Antibody Fv design against an Aerococcus ABM domain-containing protein

Target, the ABM domain-containing protein from Aerococcus: MFVILQKITTEAEHTEDVIKKLGDREIITEQDGFVDMSVLKGEEQEDGKDVIFVIGRWENKDAWAAWEASDKRDQPNDPDKAEIVSMTAGKFDSQVILESK

Starting Fv, with heavy (HC) and light (LC) chains each numbered sequentially: VH: DVQLQESGPSLVKPSQTLSLTCSVTGDSVAKKSWSWIRKFPGNRLEYMGYVSYEGNTLYNPSLKSRISITRDTSKNQYYLDLNSVTTEDTATYYCANLRLAYWGQGTLVTVSA VL: DIVLTQSPATLSVTPGNSVSLSCRASQSVAFYLHWYQQKSHESPRLLIKFADDLESGIPSRFSGSGSGTDFTLSINSVETEDFGMYFCQQDLTQPYTFGGGTKLEIK

The predicted pose of the binder on its target:
Amino acid sequence: MFVILQKITTEAEHTEDVIKKLGDREIITEQDGFVDMSVLKGEEQEDGKDVIFVIGRWENKDAWAAWEASDKRDQPNDPDKAEIVSMTAGKFDSQVILESK
Amino acid sequence: DVQLQESGPSLVKPSQTLSLTCSVTGDSVAKKSWSWIRKFPGNRLEYMGYVSYEGNTLYNPSLKSRISITRDTSKNQYYLDLNSVTTEDTATYYCANLRLAYWGQGTLVTVSA
Amino acid sequence: DIVLTQSPATLSVTPGNSVSLSCRASQSVAFYLHWYQQKSHESPRLLIKFADDLESGIPSRFSGSGSGTDFTLSINSVETEDFGMYFCQQDLTQPYTFGGGTKLEIK
């Protein structure tokens, strides 16, 4: 499984709108090899700002790369600069190492 | 193979409109998004804007009041219009796809009296 | 606008040696940083996408690294056809922007 992990820092008044706009990106669900996307909202703030993580799961790196190279990556309802303080991201290979019975 | 080719005048007078055509072969103008970029003397590159596969446009704010990007899907072409040019608009103009993986060969446009 | 600062402005190298080119962003662009080569009288050619993904058809002596604000293009064993301009470009935030370039020239 290939994973994109984004860390997004927001002013508290914008956090819920950012999460909503990320969920409005339904076109990504039509991409071959997309598995799902989850939002993790931090329990505590950093320097008075909210922190969220977005986990995008893909069957493999090639599926993710096809999406990122596509013209569909830019959408009119994407969160804008005024709503997001900062964003960083990483690329990961993932594997299940423990699983419940 | 995708090929892009710019065409248009090489000399434009100040205050006129600079108009360029990009002809695309090996891909569909209607199904993809397409960009214009320019390179000034001194090797400074500027992203000008794009027209999306849906026909929507997005322009660099520095050019918003002067720039228009349009397309003619029946000719498999898209276009740049830059109004009210000055000598500072002298540059090599490139057409490219949205992700800037495929570029035309570029066309030098000189703005002078 | 996100400013991309490339250094050095000019890099002289003897063929066969390795080099690294720097690109620094004024704010995080995550991994949305791409590298281009432009030789005289040619159009830009995409080398590296998404910080570290080698574009198809580009020699494996080219590699990219970095994330966030600090990025590096590395060329192992520079060949004579590698001389020219190198630009970084970000497409996370509109307007998309380019670095000022690094000229790679023969020593």
């Amino acid at each position: 499984m290939f994973v994109i992990l984004q860390k997004i820092t927001t002013e508290a008044e914008h956090t819920e709108d950012v999460i909503k706009k990320l969920g409005d990106r339904e076109i990504i669900t039509e991409q071959d090899g997309f598995v799902d996307m989850s939002v993790l909202k931090g329990e505590e703030q950093e320097d008075g700002k909210d922190v969220i993580f977005v986990i995008g799961r893909w069957e493999n790196k090639d599926a993710w790369a096809a999406w990122e190279a596509s013209d569909k990556r830019d959408q009119p309802n994407d969160p804008d600069k005024a709503e997001i303080v900062s964003m960083t991201a990483g690329k990961f290979d993932s594997q299940v190492i423990l699983e419940s019975k | 193979d995708v090929q892009l080719q710019e065409s248009g005048p090489s000399l434009v007078k100040p205050s006129q409109t600079l108009s360029l055509t990009c002809s695309v072969t090996g891909d569909s103008v209607a199904k993809k998004s397409w960009s214009w970029i320019r390179k000034f003397p001194g090797n400074r590159l500027e992203y000008m804007g794009y027209v999306s596969y849906e026909g929507n446009t997005l322009y660099n704010p520095s050019l918003k009041s002067r720039i228009s990007i349009t397309r003619d899907t029946s000719k498999n072409q898209y276009y740049l219009d830059l109004n009210s040019v000055t000598t500072e608009d002298t540059a090599t103009y490139y057409c490219a796809n949205l992700r800037l993986a495929y570029w035309g060969q570029g066309t030098l446009v000189t703005v002078s009296a | 606008d996100i400013v991309l600062t490339q250094s050095p402005a000019t890099l002289s190298v003897t063929p066969g040696n390795s080099v690294s080119l720097s690109c620094r962003a004024s704010q995080s662009v995550a991994f949305y940083l791409h590298w281009y080569q432009q030789k005289s009288h040619e159009s830009p050619r995409l080398l590296i996408k998404f910080a570290d993904d080698l574009e198809s058809g580009i020699p494996s002596r080219f590699s990219g690294s970095g994330s966030g604000t600090d990025f590096t293009l590395s060329i192992n064993s520079v060949e004579t056809e590698d001389f020219g301009m190198y630009f970084c470009q970000q497409d996370l935030t509109q307007p998309y922007t380019f670095g000022g370039g690094t000229k790679l020239e023969i020593k």

All structures and binding outcomes described here were predicted computationally, and none was measured.

1. HC Arg99→Leu/LC Asp52→Thr was predicted to bind far worse than the starting design. Leucine still rested against target Ala69 but gave up the salt bridge to Asp74, while threonine reduced the salt bridge with target Lys91 to a hydrogen bond. Losing these charge pairs probably outweighed any relief from removing a positive charge near target Arg73.

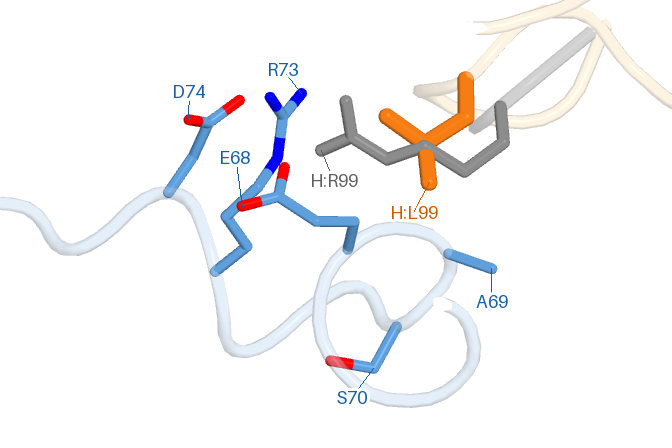
HC Arg99→Leu near target Ala69, Arg73 and Asp74, with the old side chain gray, the new one orange and target residues blue. Each close-up shows one of several predicted models, with close polar atoms joined by dashes; the discussion ignores those that don't recur across predictions.

2. HC Tyr50→Trp/HC Tyr53→Ile was expected to reduce affinity. Tryptophan packed against target Asp74, which the old tyrosine had only grazed. Isoleucine, however, reached only target Asp71, whereas HC Tyr53 had also covered Lys72. The broad ring lying on this target loop may have been worth more than the added packing.

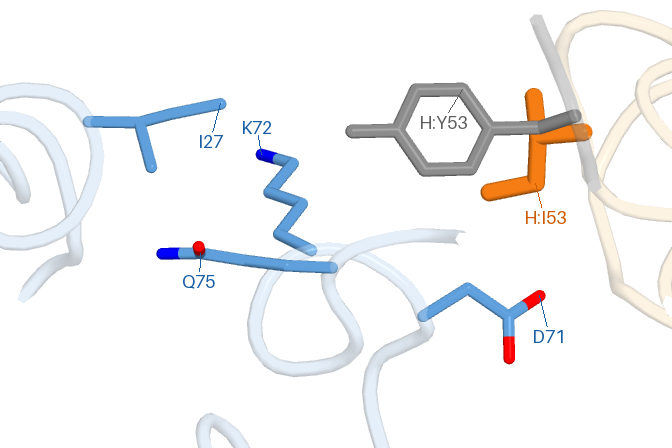
HC Tyr53→Ile beside target Asp71 and Lys72.

3. With HC Tyr50→Asn/LC Asp52→Leu, the Fv was predicted to bind far worse. It could not be placed reliably on the target, so no new contacts could be read. HC Tyr50 had made only marginal contact with target Asp74, leaving leucine's inability to pair with target Lys91 as the likelier, though unproven, cause.

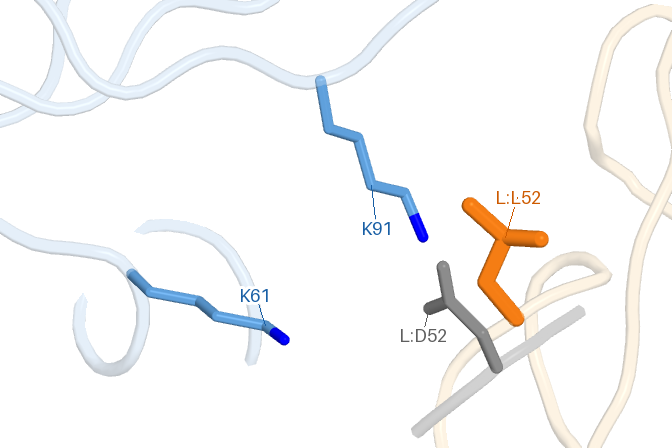
LC Asp52→Leu with target Lys61 and Lys91.

4. The combination HC Lys32→Asn/HC Ser33→Tyr/HC Leu98→His/LC Tyr96→Asn was expected to reduce affinity sharply. HC Asn32 settled against target Asp71, but HC positions 33 and 98 now scarcely reached that residue, and the backbone hydrogen bond from position 33 disappeared. HC Tyr53 lost its packing, and the LC replacement removed a hydrogen bond to target Asp74. Together the replacements appeared to loosen the hold on this acidic loop.

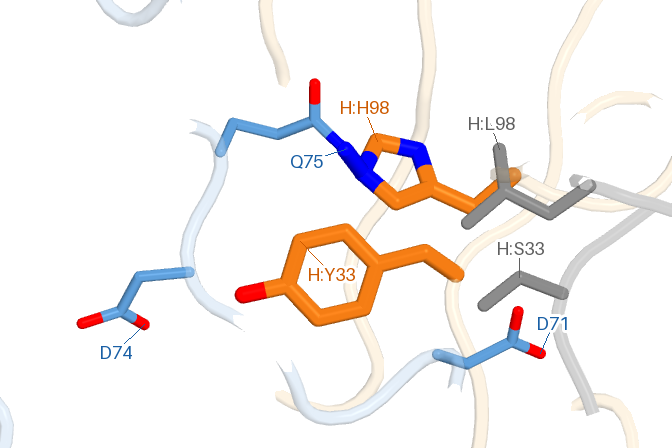
HC Ser33→Tyr/HC Leu98→His near target Asp71, Asp74 and Gln75.

5. HC Arg99→Ser/LC Phe31→Leu/LC Asp91→Ser/LC Leu92→Asn was predicted to bind much worse. The serines gave up salt bridges to target Asp74 and Arg73, although the backbone of LC Ser91 hydrogen-bonded to the latter. LC Leu31 fell short of target Ile4, and LC Asn92 lost the packing on target Met87. The Fv shifted on the target, plausibly because charged and hydrophobic anchors had weakened together.

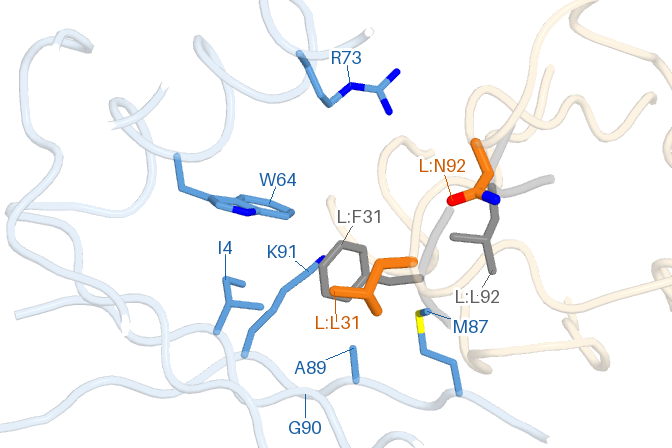
LC Phe31→Leu/LC Leu92→Asn among target Ile4, Trp64, Arg73 and Met87.

6. HC Ser33→Tyr/LC Asp91→Tyr was expected to reduce affinity greatly. The binding orientation moved: HC Tyr33 lay against target Asp74, and both the serine's hold on target Asp71 and the packing of HC Tyr53 were lost. LC Tyr91 found no stable partner in place of the salt bridge to target Arg73. As in step 4, tyrosine may have been too bulky for HC position 33.

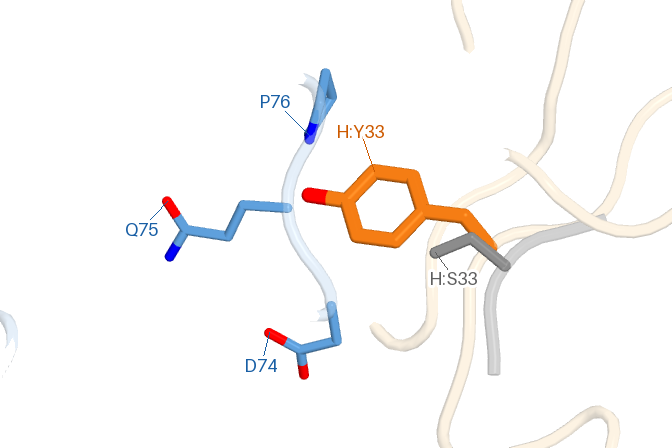
HC Ser33→Tyr near target Asp74, Gln75 and Pro76, with the old binder overlaid on the new pose.

7. An Fv carrying LC Ala30→Phe/LC Thr93→Glu was predicted to bind far worse. Alanine had fitted against target strand residues Met87, Thr88 and Ala89, while threonine had just brushed target Lys81. A phenyl ring may have crowded the strand, but no dependable arrangement of the complex emerged to confirm this.

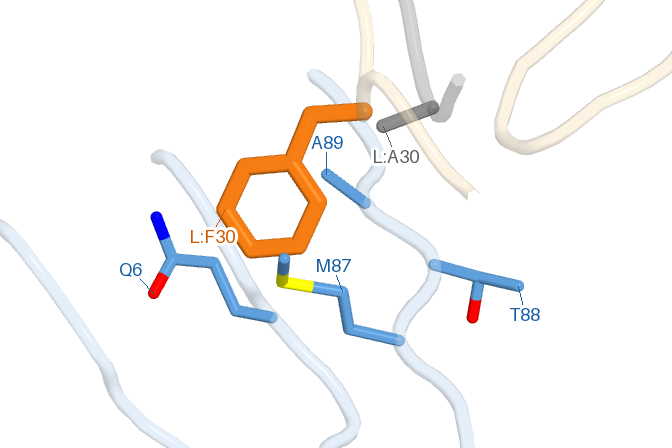
LC Ala30→Phe beside target Met87, Thr88 and Ala89.

8. HC Asn56→Arg/HC Leu98→Met was expected to enhance affinity, and it succeeded the starting Fv as the working design. Arginine reached target Pro76, where asparagine had made no lasting contact. Methionine kept the packing on target Asp71 and extended it to Asp74. Longer side chains seemed to cover more of the loop, though their contributions could not be separated.

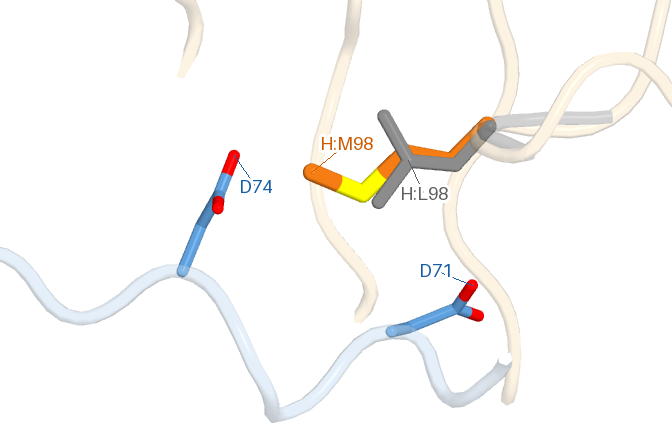
HC Leu98→Met with target Asp71 and Asp74.

9. LC Thr93→Trp/LC Tyr96→Phe was predicted to bind better, and both replacements entered the working design. Threonine had leaned on target Lys81, whereas the large indole spread across target Asn77, Pro79 and Ile84. Phenylalanine, lacking a hydroxyl, lost the hydrogen bond to target Asp74. The wider packing, perhaps helped by a new hydrogen bond from LC Ser67 to the target Ala89 backbone, apparently more than compensated.

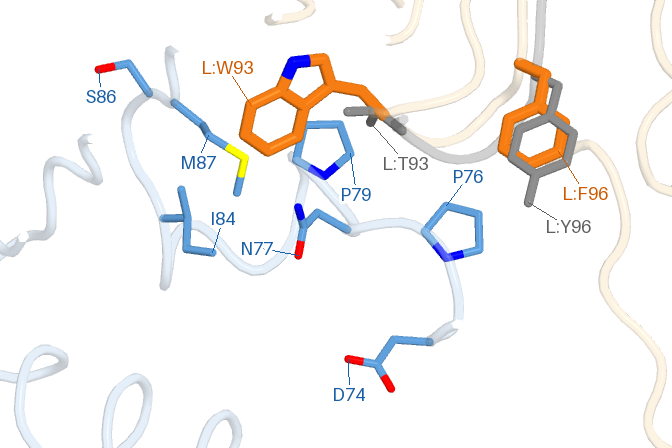
LC Thr93→Trp/LC Tyr96→Phe near target Asp74, Asn77, Pro79 and Ile84.

10. The replacements LC Ser28→Pro/LC Tyr32→Arg/LC Phe50→Gly/LC Asp53→Asn were expected to reduce affinity. Arginine formed a salt bridge with target Glu68 but sat close to the like charge of target Arg73. Glycine removed the ring covering target Trp64, Glu68 and Ala69, asparagine lost the salt bridges to target Lys61 and Lys91, and proline lost the hydrogen bond to the target Met87 backbone. The new charge pair probably could not repay these losses.

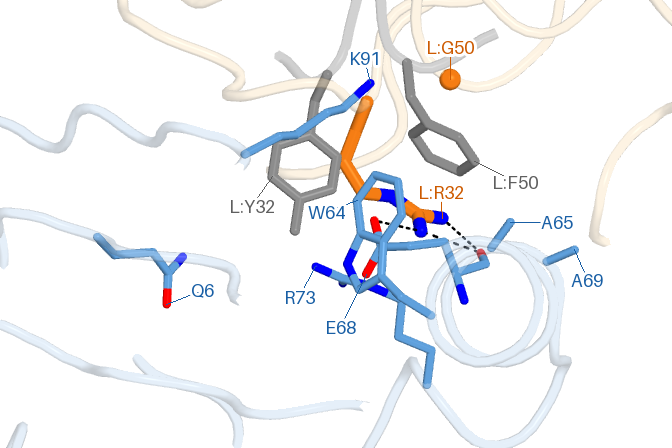
LC Tyr32→Arg/LC Phe50→Gly with target Trp64, Glu68, Arg73 and Lys91.

11. HC Arg56→Asn/LC Phe50→Pro/LC Asp52→Arg/LC Asp53→His was predicted to bind far worse than the working design. The modelled complex was too uncertain to interpret. Judging from the old contacts, the light chain had surrendered its ring on target Trp64 and both acids facing target Lys91, while adding an arginine likely to repel that lysine.

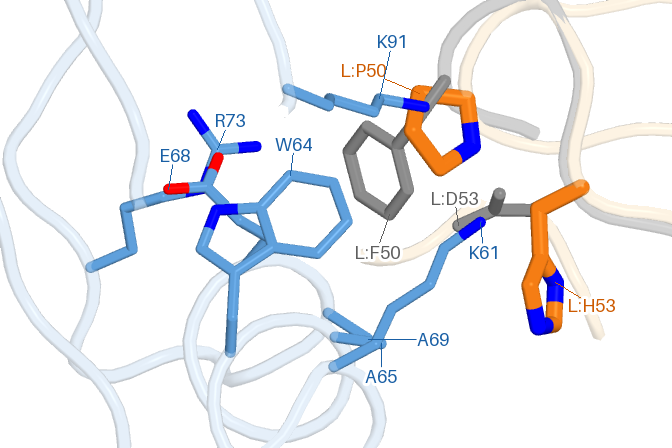
LC Phe50→Pro/LC Asp53→His near target Lys61, Trp64 and Lys91, with the variant overlaid on the earlier design's pose.

12. HC Lys31→Ser/HC Lys32→Arg was expected to leave affinity about unchanged and was not kept. Serine only skimmed target Lys72. Arginine turned a glancing contact with target Asp71 into packing and a salt bridge, but HC Arg99 and LC Ser67 lost hydrogen bonds to the target backbone at Ser70 and Ala89, respectively. Gains and losses may have cancelled.

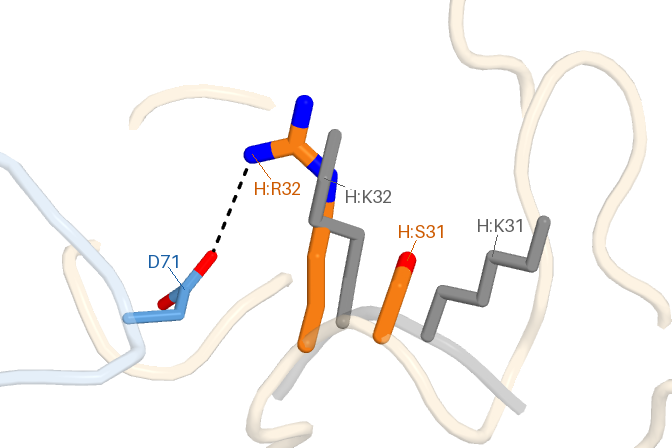
HC Lys31→Ser/HC Lys32→Arg beside target Asp71.

13. After HC Tyr53→Leu/HC Leu58→Thr/LC Ala30→Gly/LC Phe50→Tyr, the Fv was predicted to bind worse. Leucine missed target Lys72, as isoleucine had in step 2, and threonine lost a faint contact with target Pro76. Glycine exchanged packing on target Thr88 and Ala89 for a hydrogen bond between its backbone and that of Met87. LC Tyr50 stayed on target Trp64 and bonded to the Glu68 backbone. The lost packing may have mattered more than the added hydrogen bonds.

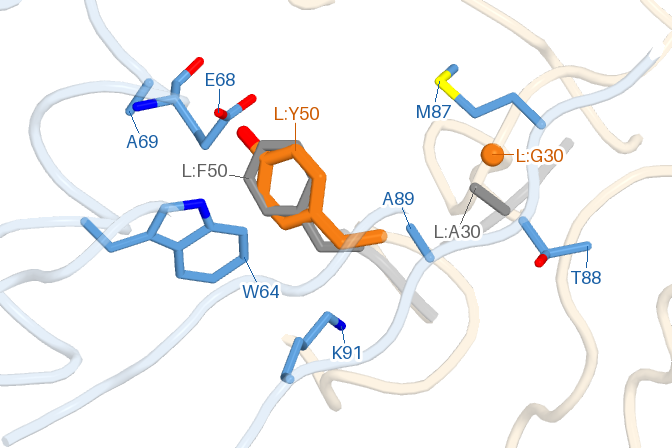
LC Ala30→Gly/LC Phe50→Tyr among target Trp64, Glu68, Met87 and Ala89.

14. LC Ser28→Asn/LC Asp52→Asn was expected to reduce affinity by a wide margin. LC Asn28 touched target Thr88 instead of bonding to the Met87 backbone, and LC Ala30, Ser67 and Trp93 each lost a contact. LC Asn52 kept aspartate's shape but offered target Lys91 only a hydrogen bond. This suggested that the charge mattered, although the disturbance along the target strand could also have been responsible.

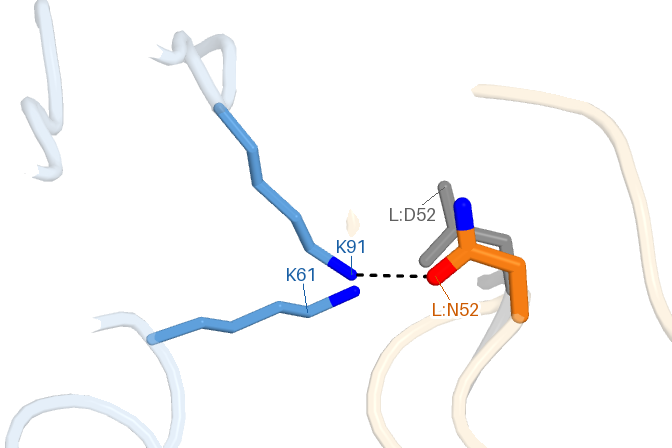
LC Asp52→Asn with target Lys61 and Lys91.

15. The pair HC Ser33→Arg/LC Asp52→Asn was predicted to bind worse. Arginine made a salt bridge to target Asp71 in place of serine's packing and backbone hydrogen bond. Meanwhile, LC position 52 again lost its charge pairing with target Lys91, LC Asp91 lost its own with target Arg73, and HC Tyr53 left target Lys72. The new bridge apparently did not offset these changes.

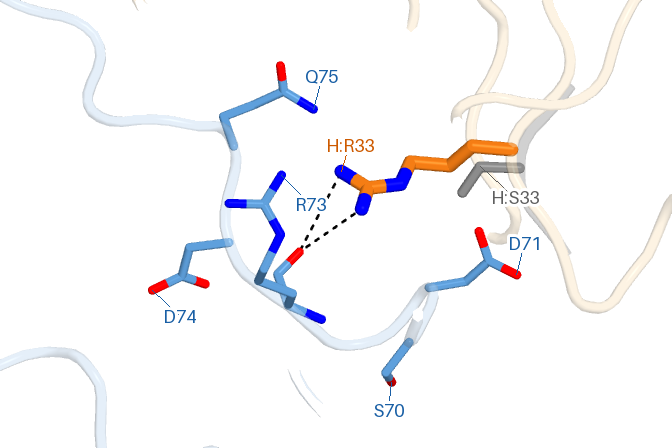
HC Ser33→Arg near target Asp71, Arg73 and Asp74.

16. HC Lys32→Arg/HC Met98→Leu/HC Leu100→Arg/LC Tyr32→Trp was expected to enhance affinity and became the working design. Both arginines formed salt bridges with target Asp71, which the restored HC Leu98 no longer touched steadily. HC Arg100 also packed on target Ala69 and bonded to its backbone, where leucine had lacked a stable contact. Tryptophan kept the hydrogen bond to target Glu68 and traded packing on Arg73 for Ala89. Nearby, HC Asn97 gained a hydrogen bond to target Asp71, and HC Arg99 a salt bridge to target Glu68. Since HC Arg32 had brought no net gain in step 12, the other replacements probably contributed.

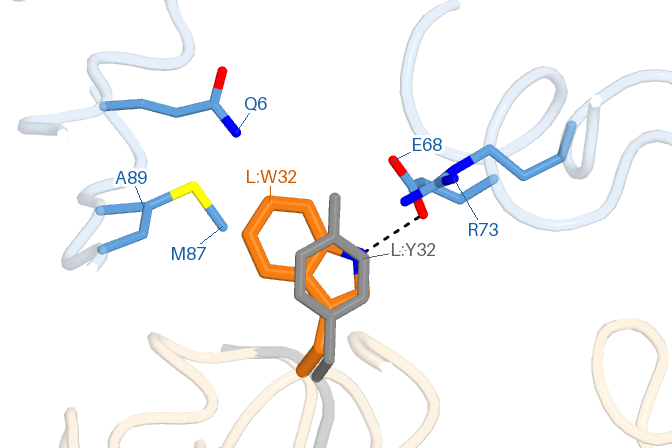
LC Tyr32→Trp with target Glu68, Arg73 and Ala89.

17. HC Arg56→His/HC Arg100→Asp was predicted to bind far worse. Histidine lost both the packing on target Pro76 and a hydrogen bond to the Asp74 backbone. Aspartate hardly reached target Ala69 and put a negative charge where arginine had paired with target Asp71. HC Arg99 also lost its bridge to target Glu68. The result was consistent with this acidic stretch preferring long, positive side chains.

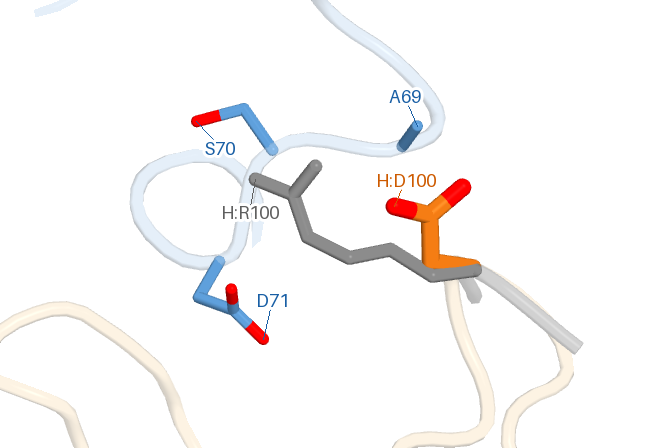
HC Arg100→Asp beside target Ala69, Ser70 and Asp71.

The best design overall came from step 16 and was predicted to bind far better than the start, with a confidently modelled interface. It carried HC Lys32→Arg/HC Asn56→Arg/HC Leu100→Arg/LC Tyr32→Trp/LC Thr93→Trp/LC Tyr96→Phe.

Final sequence: VH: DVQLQESGPSLVKPSQTLSLTCSVTGDSVAKRSWSWIRKFPGNRLEYMGYVSYEGRTLYNPSLKSRISITRDTSKNQYYLDLNSVTTEDTATYYCANLRRAYWGQGTLVTVSA VL: DIVLTQSPATLSVTPGNSVSLSCRASQSVAFWLHWYQQKSHESPRLLIKFADDLESGIPSRFSGSGSGTDFTLSINSVETEDFGMYFCQQDLWQPFTFGGGTKLEIK

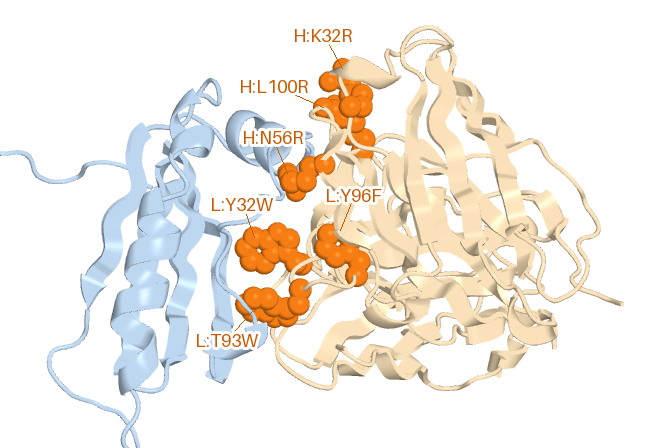
The whole final complex, with the target pale blue, the binder pale orange and side chains that differ from the start as orange spheres.

Because every step combined replacements, the preferences of single positions remained inferences. The predictions favored positive charge on the heavy chain, with HC Arg32, Arg99 and Arg100 facing the acidic patch of target Glu68, Asp71 and Asp74, and HC Arg56 reaching target Pro76. A small HC Ser33 and an aromatic HC Tyr53 completed the hold on that loop. On the light chain they favored acids: LC Asp52 and Asp53 against target Lys91, with the latter also reaching target Lys61. Every variant that gave up LC Asp52 was predicted to bind worse.

For packing, the predictions favored aromatic rings at LC 31 and 50 against target Trp64, a ring able to hydrogen-bond to target Glu68 at LC 32, and tryptophan at LC 93 by target Ile84. Along the target strand from Met87 to Ala89, they favored the compact LC Ser28 and Ala30 and the hydrophobic LC Leu92. They disfavored designs with bulky rings at HC 33 or LC 30, without the rings at HC 53, LC 31 or LC 50, or with established charges neutralized or reversed, even when a new polar contact appeared elsewhere.